# Antibody Fv variants against a Kibdelosporangium WGR domain-containing protein

Target, a WGR domain-containing protein from Kibdelosporangium: MRDLIVASWQKRVTWRRIRPVVKALDARQGTVLRDRRYGGRLVAPGRGITSIRQCSEDEAVEHLLEAAAKAGYGEHQVIMNGRKRSLTFEPPDGLPFLWIEFFPAGTPIRGRGPTPVPDGHTGIVFSFG

Starting Fv, numbered sequentially along each chain: VH: QVQLQESGPGLVKPSETLSLTCTVSGFSVTSYRLHWVRQAPGKGLEWLGVIRRSGNTNYNTPFTSRLTISVDTSKNQFSLKLSSVTAADTAVYYCARSDSGAFDHWGQGTLVTVSS VL: EIVLTQSPDFQSVTPKEKVTITCRASQSVFSSLHWYQQKPDQSPKLLIKHAKTLESGIPSRFSGSGSGTDFTLTINSLEAEDAATYYCQQSYDTPFTFGQGTKLEIK

All structures and binding outcomes below came from computational prediction, not from measurement.

## The heavy chain near target E75 and E90

The first mutant combined heavy-chain R33→D and D99→K, and modelled binding moved sharply downward relative to the starting design. Heavy-chain R33 had formed salt bridges with target E75 and E90, while D99 had made no consistent target contact. The mutant could not be placed reliably on the target. An aspartate facing two glutamates may have been repelled, but this mutant alone could not separate the two edits.

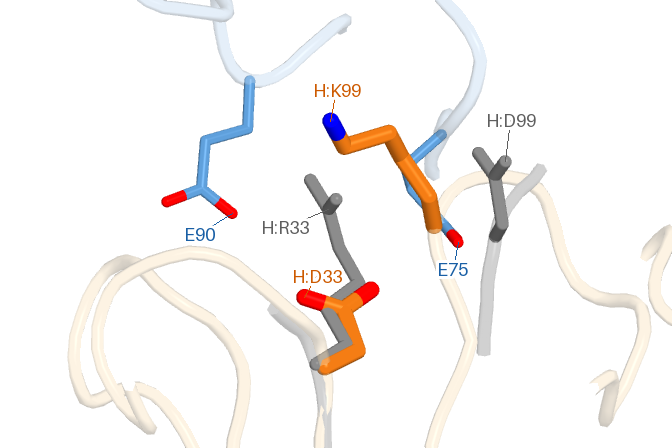
Heavy-chain R33→D and D99→K overlaid on the earlier pose, with old side chains in gray, new ones in orange, and target E75 and E90 in blue. Only one of the repeated predictions is pictured each time, with dashes for its possible hydrogen bonds; the discussion ignores those that don't recur across predictions.

## The light-chain aromatic residues

Introduced into the starting design, light-chain F30→I severely impaired predicted binding. The phenylalanine had rested against D58, V61, E62 and L65 on a target helix; with isoleucine, no dependable binding arrangement emerged. Both residues are hydrophobic, so the ring's reach and flat face probably mattered here.

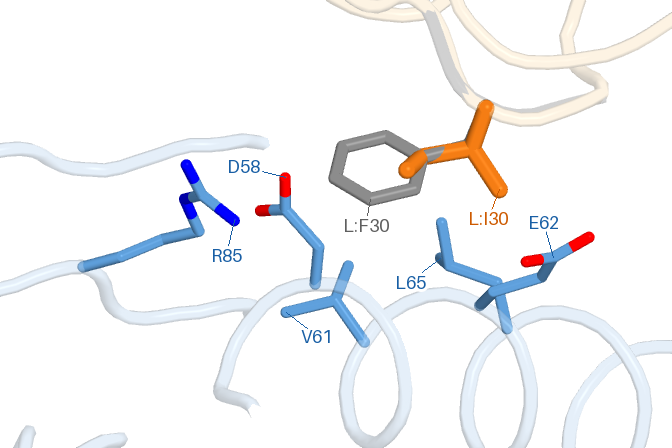
Light-chain F30→I overlaid on the earlier pose, beside target D58, V61, E62 and L65.

The sequence containing light-chain Y92→Q was predicted to bind far more loosely than the start. Y92 had lain against target L65 and V78, hydrogen-bonded to R85, and bonded to H76 through its backbone. The mutant's placement was uncertain. Glutamine can also form hydrogen bonds, but it presumably could not replace the ring's broad nonpolar surface.

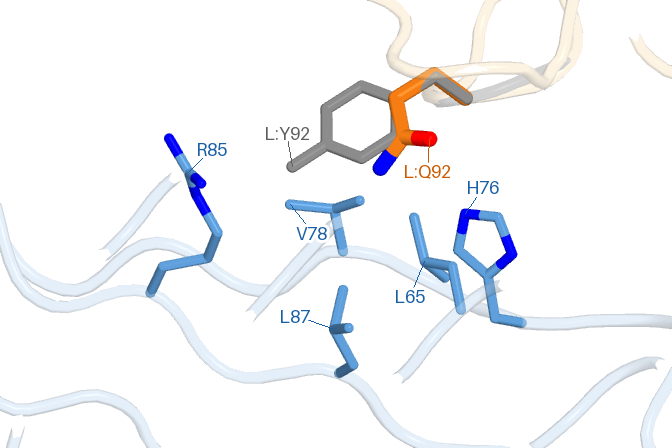
Light-chain Y92→Q overlaid on the earlier pose, among target L65, H76, V78 and R85.

## Heavy-chain position 33

The heavy-chain R33→N form gripped the target more tightly in the model and became the running best. Asparagine stayed against target E75 but gave up both salt bridges. Heavy-chain R53 also lost its packing against target E90 and its salt bridge to target D93, and heavy-chain S54 lost a backbone hydrogen bond to E90. These losses did not explain the gain, though they showed that more salt bridges need not mean a better prediction.

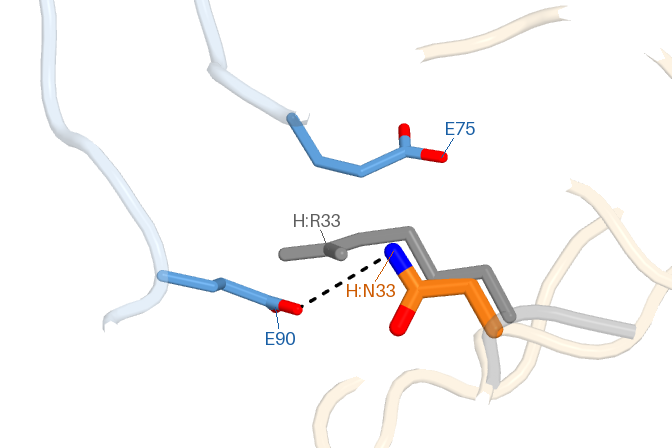
Heavy-chain R33→N beside target E75 and E90.

Calculations indicated that heavy-chain N33→D strongly disfavored complex formation compared with the running best. Where asparagine had sat against target E75, aspartate left no trustworthy pose. The two are nearly the same size, which pointed to repulsion from the target's glutamates. Aspartate here was thus damaging even without the first mutant's lysine, and N33 was kept.

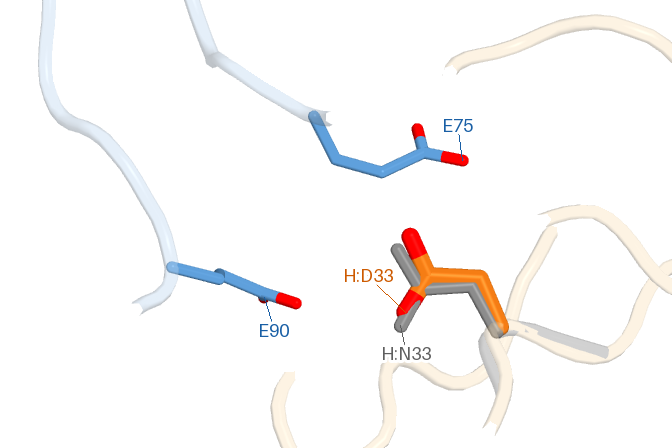
Heavy-chain N33→D overlaid on the earlier pose, near target E75 and E90.

## Loops along the target strand from E75 to V78

Together, heavy-chain S98→T and light-chain D93→I helped predicted binding, and both entered the running best. Threonine kept serine's hydrogen bond to target E75, and isoleucine touched target V78 as aspartate had. Heavy-chain R52 meanwhile lost its close contacts with target Q77 and E90. A hydrocarbon side chain plausibly suited valine better than a charged one did, but neither edit was tested alone.

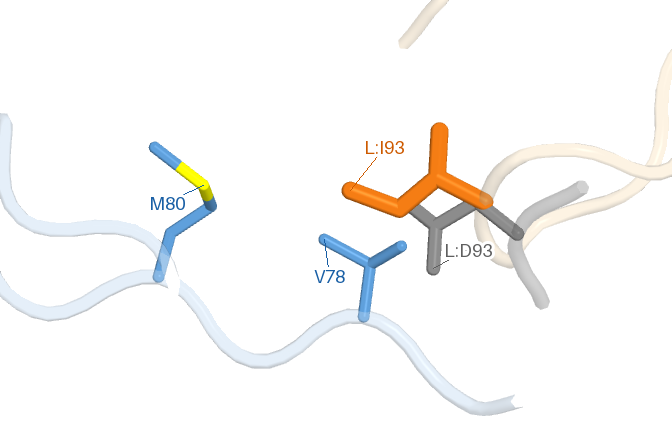
Light-chain D93→I beside target V78 and M80.

Per the model, binding after heavy-chain R52→G and G101→M moved steeply downward from the running best. R52 had only grazed target H76, Q77 and E90, and glycine made no lasting contact. G101 had offered target E75 a backbone hydrogen bond, whereas methionine lay against E75, H76, Q77 and E90 in a different binding pose. Either the added bulk or the missing arginine could have displaced the Fv.

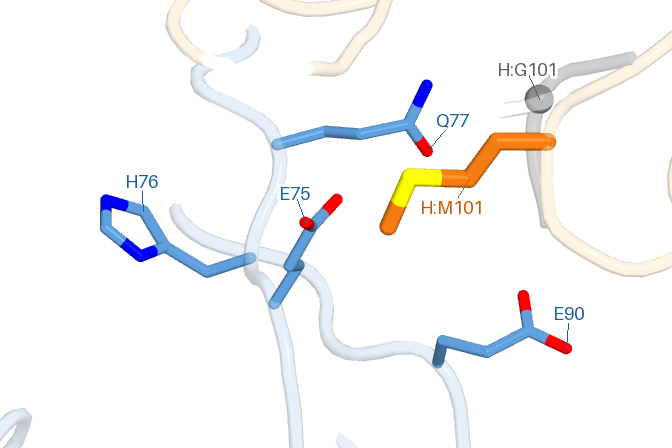
Heavy-chain G101→M with target E75, H76, Q77 and E90, the old binder overlaid on the new pose.

When introduced into the running best, heavy-chain R52→Y greatly impaired computed binding. Arginine's light contacts with target H76, Q77 and E90 gave way to a complex that could not be positioned with confidence. A rigid, neutral ring may have been a poor substitute for a flexible, positive side chain near E90.

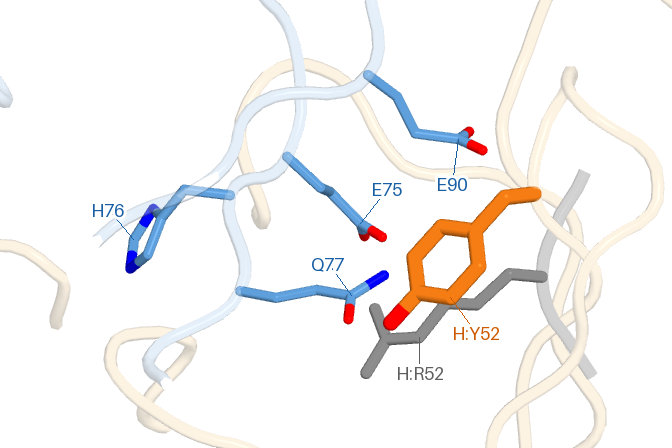
Heavy-chain R52→Y near target E75, H76, Q77 and E90.

The sequence containing heavy-chain T98→Y was predicted to bind much more loosely than the running best. Tyrosine pressed against target E75 without threonine's hydrogen bond, and the backbone bond from heavy-chain G101 to E75 also disappeared. Heavy-chain R52 gained a salt bridge to E75 and contacts with Q77 and E90, but these did not compensate. The ring probably disrupted the hydrogen bonding around the glutamate.

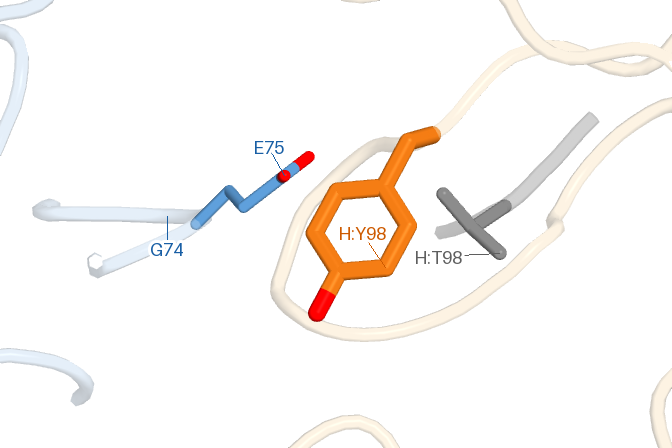
Heavy-chain T98→Y beside target G74 and E75.

## The light chain near target H76

The light-chain S91→Y form gripped the target about as tightly as the running best in the model, and was not carried forward. Serine had only brushed target H76, whereas tyrosine settled against it. Heavy-chain R52 gained contacts with target Q77 and E90, and light-chain H50 gained a hydrogen bond to target E66. There was apparently room for a ring, but the extra contacts brought no clear benefit.

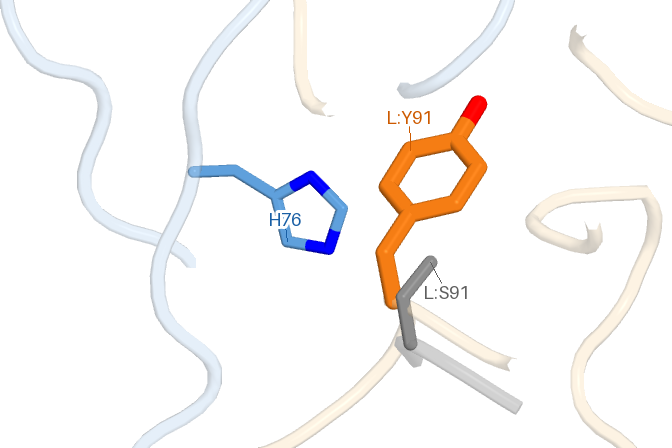
Light-chain S91→Y next to target H76.

Calculations indicated that light-chain S32→L favored complex formation, and this mutant became the running best. Serine had skimmed target H76; leucine reached both H76 and L65, still only lightly. Heavy-chain R52 regained contact with target Q77, while heavy-chain G101 lost its bond to E75 and light-chain F30 lost its packing against L65. Leucine may have offered L65 a better nonpolar neighbor, though the contacts gave no clear explanation.

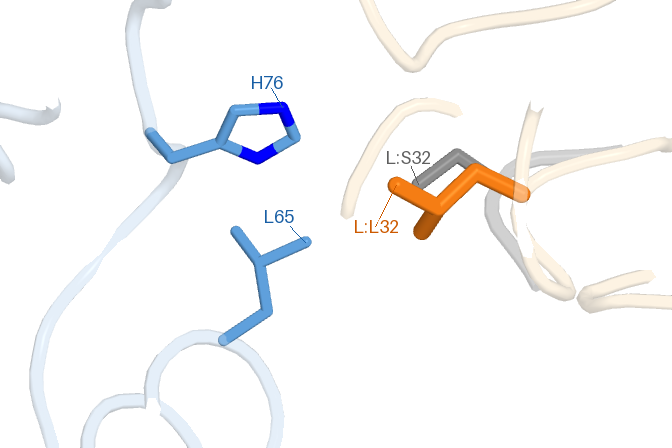
Light-chain S32→L near target L65 and H76.

## The heavy chain near target Q77 and E90

For this binder, heavy-chain R52→N greatly hindered predicted binding. Arginine had leaned on target Q77, whereas the shorter asparagine only just reached target E90. The backbone bond from heavy-chain G101 to target E75 returned without rescuing the mutant. Lost reach or lost positive charge was a plausible cause.

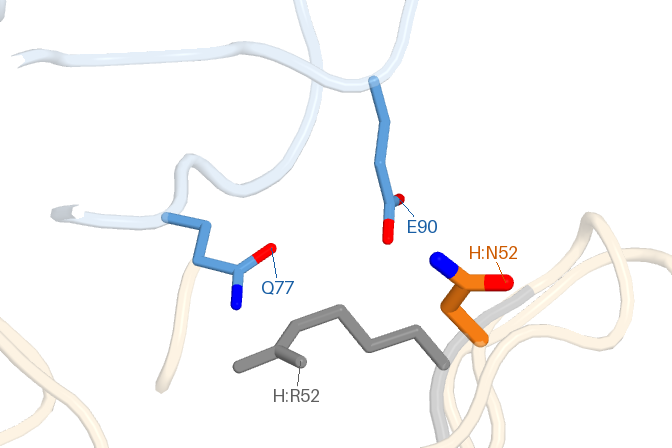
Heavy-chain R52→N with target Q77 and E90.

After heavy-chain R52→S, modelled binding fell far below that of the running best. Serine hydrogen-bonded to target E90 instead of contacting Q77, and heavy-chain N33 lost a hydrogen bond to target E75. New contacts from heavy-chain S100 to target G74 and from light-chain F30 to target L65 did not offset this. Small and large neutral replacements had fared similarly, suggesting that arginine's length, charge or both mattered.

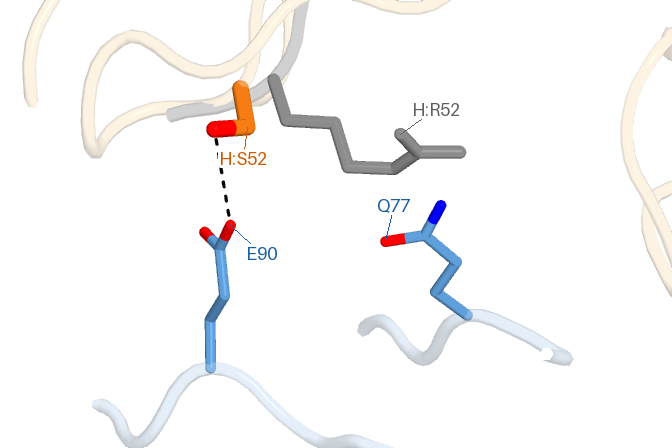
Heavy-chain R52→S with target Q77 and E90.

Introduced together into the running best, heavy-chain R53→Y and S100→D severely impaired predicted binding. R53 had made only slight contact with target E90, as had S100 with target E75, and the mutant had no reliable pose. Removing a positive charge and adding a negative one near these glutamates was probably unfavorable, although neither edit could be singled out.

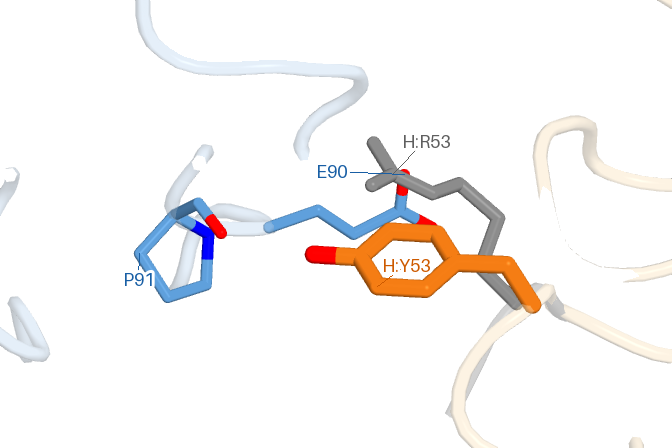
Heavy-chain R53→Y overlaid on the earlier pose, near target E90 and P91.

## The whole interface

The best design overall carried heavy-chain R33→N and S98→T with light-chain S32→L and D93→I. It was predicted to bind far better than the start, through a confidently modelled interface.

Its sequence: VH: QVQLQESGPGLVKPSETLSLTCTVSGFSVTSYNLHWVRQAPGKGLEWLGVIRRSGNTNYNTPFTSRLTISVDTSKNQFSLKLSSVTAADTAVYYCARTDSGAFDHWGQGTLVTVSS VL: EIVLTQSPDFQSVTPKEKVTITCRASQSVFSLLHWYQQKPDQSPKLLIKHAKTLESGIPSRFSGSGSGTDFTLTINSLEAEDAATYYCQQSYITPFTFGQGTKLEIK

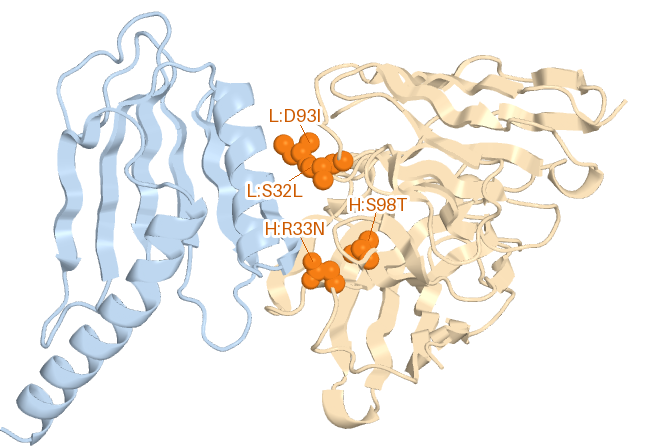
The final complex, with the target in pale blue, the binder in pale orange, and side chains differing from the start as orange spheres.

On the light chain, the predictions favored aromatic and nonpolar side chains: F30 against the target helix at D58, V61 and E62, and Y92 against target L65 and V78, with hydrogen bonds to H76 and R85. Leucine improved on serine at light-chain position 32, and I93, beside target V78, belonged to a favorable pair of edits.

On the heavy chain, they favored compact, neutral hydrogen-bonding residues around the target's glutamates, with N33 bonding to E75 and E90, and T98 to E75. Target Q77 was met by the long, positive side chain of heavy-chain R52 and a hydrogen bond from heavy-chain N58, which was never varied.

The predictions argued against giving up either light-chain ring, replacing heavy-chain R52, crowding heavy-chain position 98 with a ring, or bringing negative charge toward target E75 and E90, most clearly at heavy-chain position 33.